The target is RelE, the toxin of a bacterial toxin–antitoxin module. The site is a patch of strands with adjoining loops and helices, and the binder is an antibody Fv.

Target sequence: MRVFKTKPFTRFARKEGINDAKLVEAVLEMEKGLDVVDMGGGLFKKRVARPGGGKRGGYRTAIAYREGMRSVFLHGFPKNDKANLTDEELAQLKKFAKLYL

Starting design: VH: EVQLQESGPSLVKPSQTLSLTCSVTGDNASKVSPSWIRKFPGNKLEYMGYIYHEGDTIYHPSLKSRISITRDTSKNQHYLQLSSVTTEDTATYYCANSNGNYWGEGTLVTVSA VL: DIVLTQSPATLSVTPGDSVSLSCRASQSDEGEQHWYQQKSHESPRLLIKYGNYLVSGIPSRFSGSGSGTDFTLSINSVETEDFGMYFCQQNFIHHRTFGGGTKLEIK

Structure prediction before any mutation:
Amino acid sequence: MRVFKTKPFTRFARKEGINDAKLVEAVLEMEKGLDVVDMGGGLFKKRVARPGGGKRGGYRTAIAYREGMRSVFLHGFPKNDKANLTDEELAQLKKFAKLYL
Amino acid sequence: EVQLQESGPSLVKPSQTLSLTCSVTGDNASKVSPSWIRKFPGNKLEYMGYIYHEGDTIYHPSLKSRISITRDTSKNQHYLQLSSVTTEDTATYYCANSNGNYWGEGTLVTVSA
Amino acid sequence: DIVLTQSPATLSVTPGDSVSLSCRASQSDEGEQHWYQQKSHESPRLLIKYGNYLVSGIPSRFSGSGSGTDFTLSINSVETEDFGMYFCQQNFIHHRTFGGGTKLEIK
């Protein structure tokens, strides 16, 4: 299976120091149902482990995913942002996810 | 391998609060995002709700005023509280991860005077 | 609210028959639909994700189809271990909903 990133997410990952190995690990965890919530329409909220951060949580991300096909990291949430998406933000991310699936 | 186990009282009186614990064990137990599901007499299932991240919860609208789902990450335990129960809350209660990959065995809770 | 209506409520068949179970949503949504099996004295087991994706370890005689508001679970050549309850389930933005279930029983 292939793991993809949008341009906005690539900038987020570079800024936060999240390497591709961590993203691959996150997709493998998501496939096992670990640290992930299914938001419907192929959109998932997934926590990605911080480098060296372990117990302090991780980065929250939005992934477009279809099992057996592909995963696309769509969005990263800055650490200080609220955890929940607004209904409008979620609807826009679900529309965005459809373009990649 | 992740394992989930429900525990709590099997008999609760009307108007009381039903309290159940989901204990998660095994490798990756700390990464399980639990949800609660119940099965009524007559084989009807209801998805009650789940918790994601610290304090992020989604509840079934019909339960929103009575339900609380919380977690203790240091113990890998998750808690269901359902207040003001009636006999209509008699059901088998399950905990499961949000993707449905791992399920507990379920625990029957009877609400009776 | 969105309601999932499963039909038929009960389906009586002989092993070897092929069957289809229906799940209809009251509204189309952007969520996708899943199928669970629950045998007597067991916890639910996930069979099909996203309408048509067969979960690893589930026999290939199970398949899913449909989109929008109409979804079908098909079992090609029912085996004796297949009898039990079948539930459809959809994820919506703010809550998740199960259908009323279809009981697959021996004729």
């Amino acid at each position: 299976m292939r793991v993809f990133k949008t341009k906005p997410f690539t900038r987020f990952a570079r800024k936060e120091g999240i390497n591709d190995a961590k993203l691959v690990e996150a997709v493998l965890e998501m496939e096992k149902g670990l640290d992930v919530v299914d938001m419907g329409g192929g959109l998932f909220k997934k926590r990605v482990a911080r480098p060296g951060g372990g117990k302090r949580g991780g980065y929250r991300t939005a992934i477009a995913y279809r099992e057996g096909m592909r995963s696309v990291f769509l969005h990263g949430f800055p650490k200080n942002d609220k955890a929940n998406l607004t209904d409008e933000e979620l609807a826009q991310l679900k529309k965005f996810a459809k373009l990649y699936l | 391998e992740v394992q989930l186990q429900e525990s709590g009282p099997s008999l609760v009186k009307p108007s009381q609060t039903l309290s159940l614990t989901c204990s998660v064990t095994g490798d990756n137990a700390s990464k399980v995002s639990p949800s609660w599901i119940r099965k009524f007499p007559g084989n009807k299932l209801e998805y009650m709700g789940y918790i994601y991240h610290e304090g992020d919860t989604i509840y079934h609208p019909s339960l929103k005023s009575r339900i609380s789902i919380t977690r203790d990450t240091s113990k890998n335990q998750h808690y269901l509280q359902l207040s003001s129960v009636t006999t209509e809350d008699t059901a088998t209660y399950y905990c499961a991860n949000s993707n449905g990959n791992y399920w507990g065995e379920g625990t029957l809770v009877t609400v009776s005077a | 609210d969105i309601v999932l209506t499963q039909s038929p409520a009960t389906l009586s068949v002989t092993p070897g028959d092929s069957v289809s179970l229906s799940c209809r949503a009251s509204q189309s949504d952007e969520g996708e639909q899943h199928w669970y099996q629950q045998k007597s004295h067991e916890s639910p087991r996930l069979l099909i994700k996203y309408g048509n994706y067969l979960v690893s370890g589930i026999p290939s005689r199970f398949s899913g189809s449909g989109s929008g508001t109409d979804f079908t679970l098909s079992i090609n050549s029912v085996e004796t271990e297949d009898f039990g309850m079948y539930f459809c389930q959809q994820n919506f933005i703010h809550h998740r909903t199960f259908g009323g279930g279809t009981k697959l029983e021996i004729k």

Numbering runs sequentially along each chain. Binder residues are marked VH or VL, and unmarked residues are the target's. Every structure and outcome here is a model prediction, not an experimental result. Each variant is compared with the template, the best design so far, which stays in place unless a variant beats it.

What is the binding outcome of VH Y52R with VL N91H?

Prediction: A large reduction. In the template, VH Y52 in CDR-H2 rests against V36, V37 and K45, while VL N91 in CDR-L3 hydrogen-bonds to D38. The variant cannot be placed reliably. Arginine may be unwelcome beside K45, but either swap could be responsible.

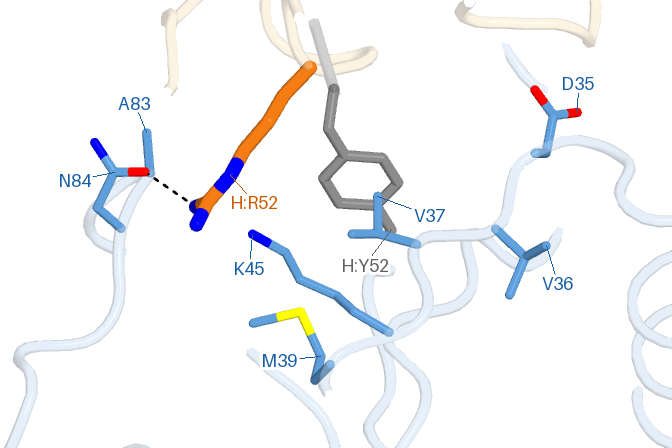
VH Y52R near V36, V37 and K45, with the old side chain gray, the new one orange and target residues blue. Dashes in these pictures mark polar contacts in a single prediction; the text goes by what most predictions agree on, which may be fewer bonds.

Following VH H53D and VL F92Y, how does the binder compare with the template?

Prediction: It binds better, and becomes the template. In CDR-H2, histidine merely leans on R47 and R60, whereas aspartate forms salt bridges with K45 and R60. An acid plausibly suits this basic patch. VL Y92 adds only glancing contact with M39, G40 and K94.

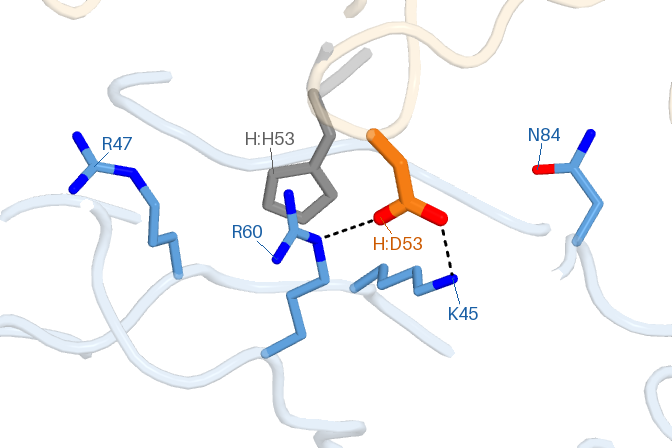
VH H53D with K45, R47 and R60.

Does pairing VH K31H with VH N99W do anything to binding?

Prediction: Yes, it weakens it. In CDR-H1, histidine hydrogen-bonds to D35 but forfeits the lysine's salt bridge with E29. In CDR-H3, tryptophan trades a bond to the D38 backbone for contact with M30, V36, F44 and Y65. The lost polar links may outweigh the added packing.

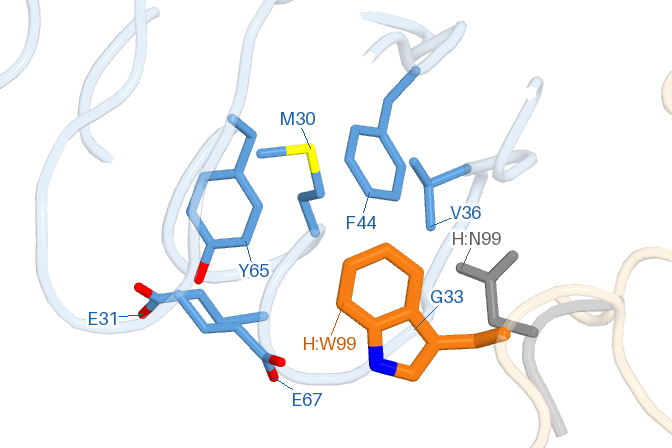
VH N99W among M30, V36, F44 and Y65.

Do VH Y52I and VH E54S leave the target bound more firmly than the template does?

Prediction: No, less firmly. Isoleucine still touches V37, M39 and N84 but misses K45. Serine gives up the glutamate's salt bridge with R60, and VH D53 loses its own. CDR-H2 seems to loosen its hold on the basic patch.

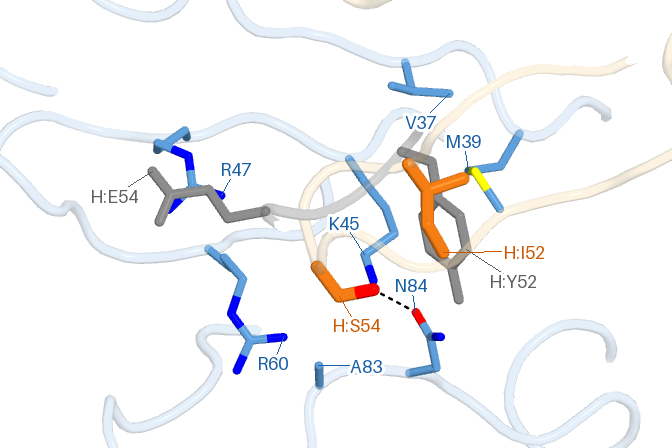
VH Y52I and VH E54S near V37, K45 and R60.

Gain, loss or no change from VH D53N, VH S98M, VH N101K and VL R96Y?

Prediction: Loss. Neutral VH N53 cannot keep the salt bridges with K45 and R60. In the CDR3 loops, VH M98 and VL Y96 lie against D38, giving up bonds to the V36 and D38 backbones respectively. VH K101 gains a salt bridge with E67, which apparently cannot compensate, and the pose shifts.

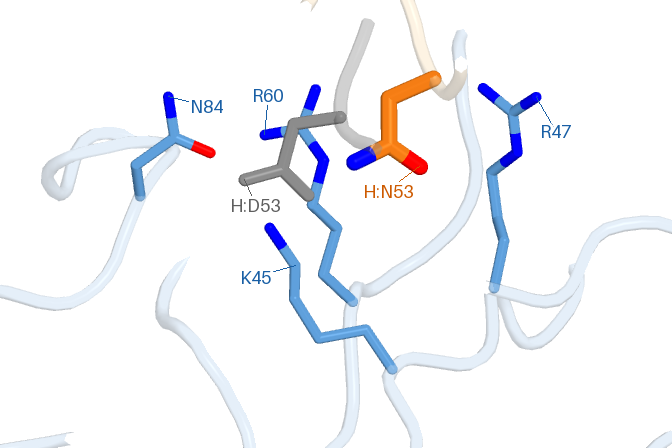
VH D53N with K45, R47 and R60.

What is the binding outcome of VH Y52F with VL E32Y?

Prediction: An improvement, and a new template. The binder repositions, and phenylalanine settles along D35 to V37 and K45 to R47, its backbone bonding to R47. In CDR-L1, tyrosine lies over G41 and G42. This sacrifices the glutamate's salt bridge with R66 and its backbone bonds, but removes a negative charge beside D38. Either change could help.

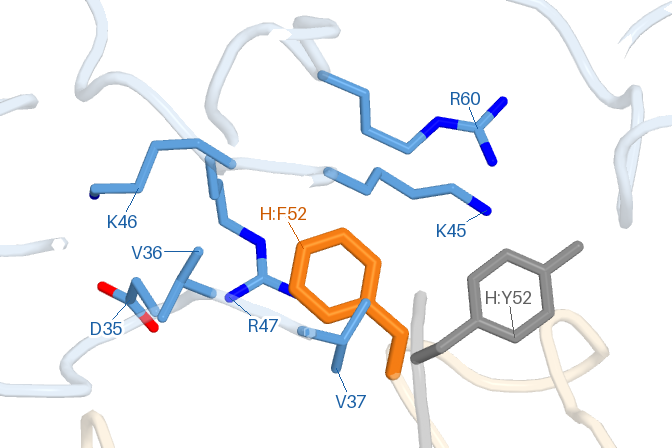
VH Y52F beside V36, V37, K45 and R47.

Following VH D53S, VH G55T, VH Y102D and VL R96E, how does the binder compare with the template?

Prediction: It binds far worse. The pose moves, and none of the new residues holds a steady contact. VH D53's salt bridge with R47 disappears, as does VL R96's bond to the D38 backbone. Glutamate there may be repelled by D38. The other swaps replace residues that only graze the target.

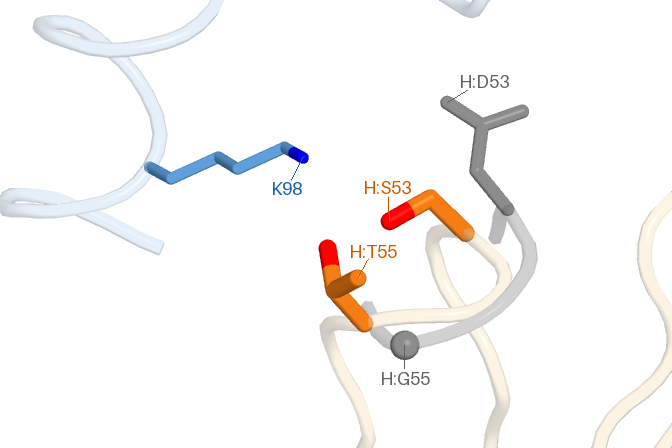
VH D53S and VH G55T with K98, the old binder laid onto the new pose.

Does combining VH F52Q with VL Y53A do anything to binding?

Prediction: Yes, it weakens it. Glutamine hydrogen-bonds to K45 and N84 but lacks the ring's broad packing. In CDR-L2, alanine no longer reaches E67. Losing these aromatic surfaces probably costs more than the polar bonds return.

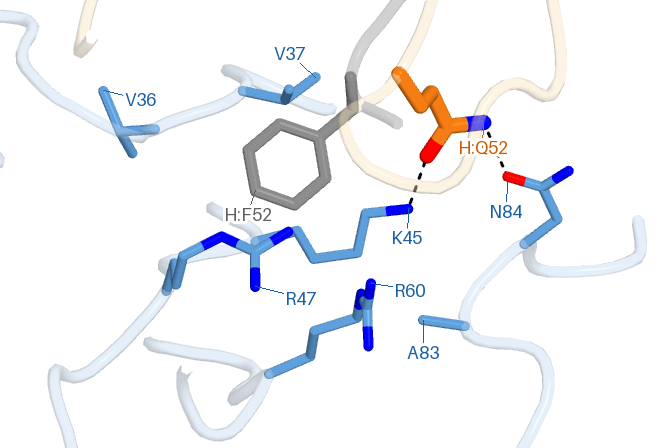
VH F52Q near V37, K45 and N84.

Do VH S98V and VH N99Y leave the target bound more firmly than the template does?

Prediction: Yes, more firmly, so both carry forward. Valine trades serine's bond to the D38 backbone for wider contact with G33 and V36 to D38. Tyrosine keeps asparagine's bond to the M30 backbone while also covering G33 and F44. CDR-H3 appears to benefit from added nonpolar surface here.

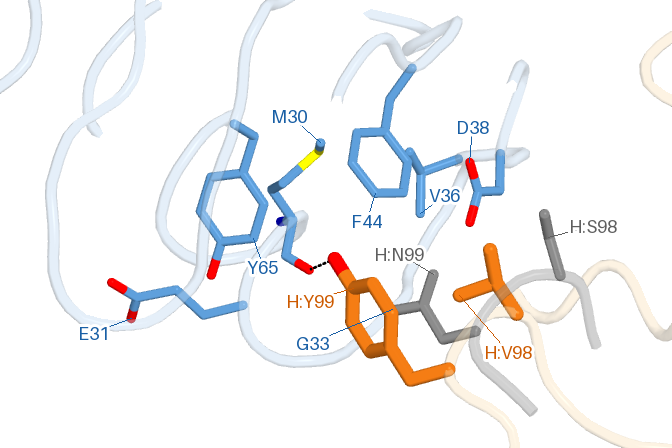
VH N99Y and VH S98V with M30, G33, V36 and F44.

Gain, loss or no change from VH S33V, VH G55D, VL H94E and VL R96K?

Prediction: Gain, and this becomes the template. VH V33 in CDR-H1 sits against V37, which serine only brushed. VH D55 creates a salt bridge with K79, plausibly extending the charge match of CDR-H2. VL K96 stays against D38 and adds a bond to its backbone. VL E94 still touches M39, but loses histidine's bond there and its contact with L90. No swap can be credited alone.

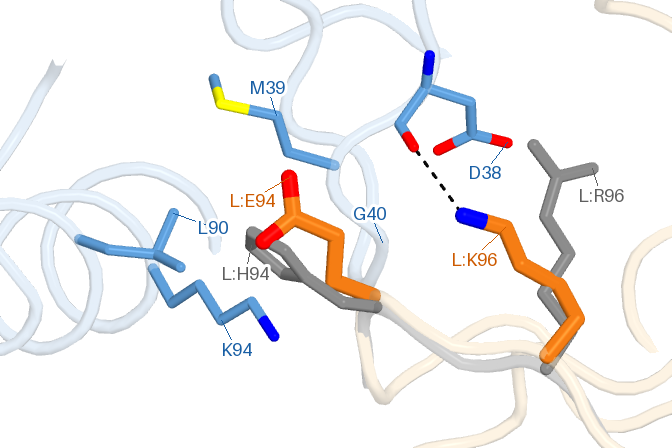
VL H94E and VL R96K with D38, M39 and L90.

What is the binding outcome of VL E30D with VL N91S?

Prediction: A reduction. In CDR-L1, aspartate loses the glutamate's salt bridge with K98, perhaps because it is shorter. Serine still hydrogen-bonds to D38, but the backbone link to G41 is gone.

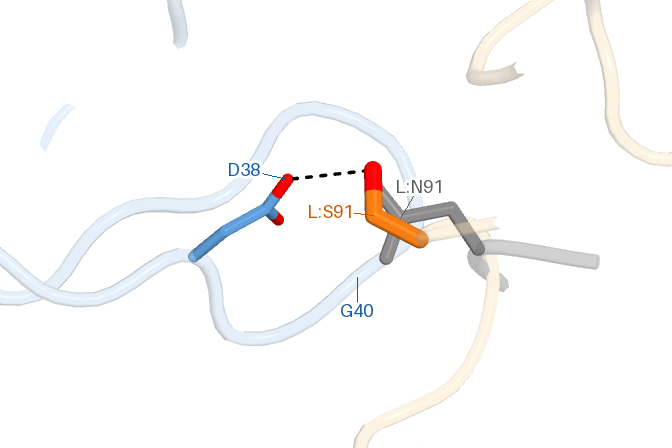
VL N91S with D38 and G40.

Following VL N52S and VL N91S, how does the binder compare with the template?

Prediction: It binds far worse. VL position 52, in CDR-L2, makes no steady contact either way. VL S91 again keeps D38 and loses G41, while VH V98 slips off G33 and V36. These contacts do not fully explain so large a drop.

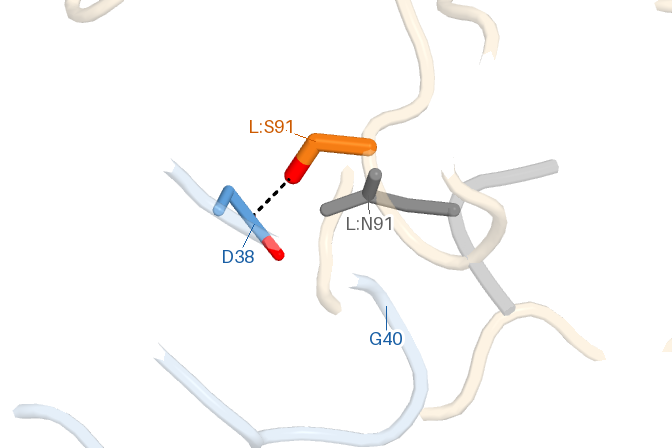
VL N91S beside D38 and G40.

Do VH D56H, VL E30W, VL Y50Q and VL N91Q do anything to binding?

Prediction: Yes, they weaken it greatly. No dependable pose emerges. The swaps remove the acids paired with K45 and K98, the ring against R66 and the asparagine bonded to D38, so the cause cannot be singled out.

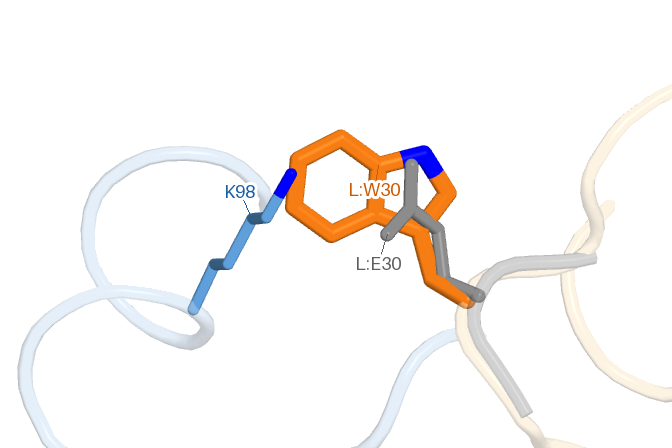
VL E30W with K98, the variant laid onto the template's pose.

Do VH F52Y and VL Y32R leave the target bound more firmly than the template does?

Prediction: No, less firmly. VH Y52 keeps the ring's packing and adds bonds to the D35 and K45 backbones. VL R32 forms a salt bridge with D38 but abandons G41 and G42. Losing that cover may matter, though the swaps are not separated.

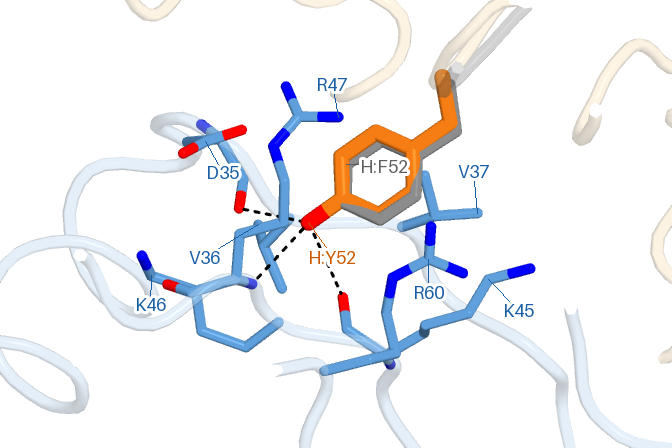
VH F52Y with D35, V37, K45 and R47.

Gain, loss or no change from VL N91S with VL I93S?

Prediction: A large loss. In CDR-L3, VL S93 gives up isoleucine's faint contact with M39 and K94. The G41 link vanishes again, and VH V98 leaves G33 and V36. The recurring VL N91S is a likely culprit, although it never appears alone.

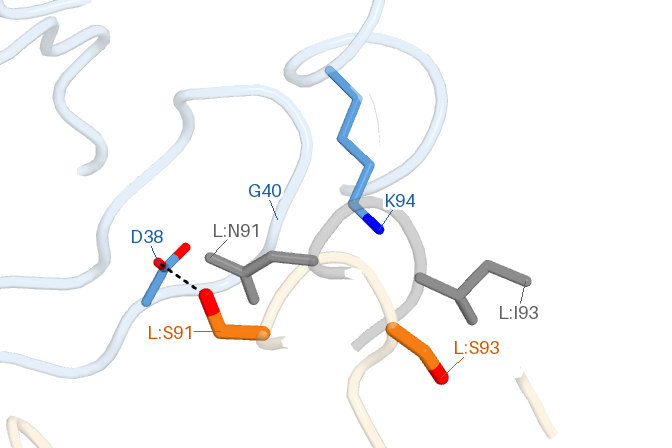
VL N91S and VL I93S with D38, G40 and K94.

The best design overall is the tenth variant, predicted to bind far better than the start. It carries VH S33V, Y52F, H53D, G55D, S98V and N99Y, together with VL E32Y, F92Y, H94E and R96K.

Final design: VH: EVQLQESGPSLVKPSQTLSLTCSVTGDNASKVVPSWIRKFPGNKLEYMGYIFDEDDTIYHPSLKSRISITRDTSKNQHYLQLSSVTTEDTATYYCANVYGNYWGEGTLVTVSA VL: DIVLTQSPATLSVTPGDSVSLSCRASQSDEGYQHWYQQKSHESPRLLIKYGNYLVSGIPSRFSGSGSGTDFTLSINSVETEDFGMYFCQQNYIEHKTFGGGTKLEIK

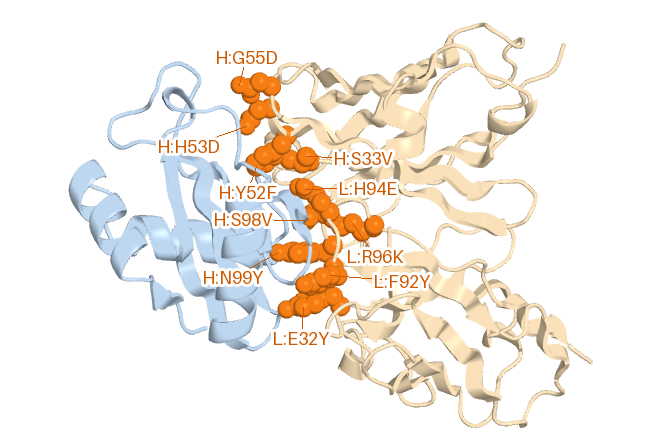
The final complex, with the target pale blue, the binder pale orange and side chains that differ from the start as orange spheres.

What does this target want from a binder? The predictions favor aspartates at VH 53, 55 and 56, facing K45, R47, R60 and K79, with an aromatic ring, phenylalanine in the best design, at VH 52. They favor valines at VH 33 and 98 against V37, and tyrosine at VH 99 against M30 and F44. Around D38 and G41, they favor VL N91, tyrosine at VL 32 and a basic residue at VL 96. At the edges, they favor keeping VH K31 opposite E29 and VL E30 opposite K98.

The predictions argue against neutralizing the CDR-H2 acids, removing the ring at VH 52, placing acids beside D38 or replacing VL N91. Because the swaps all come in groups, each preference remains an inference.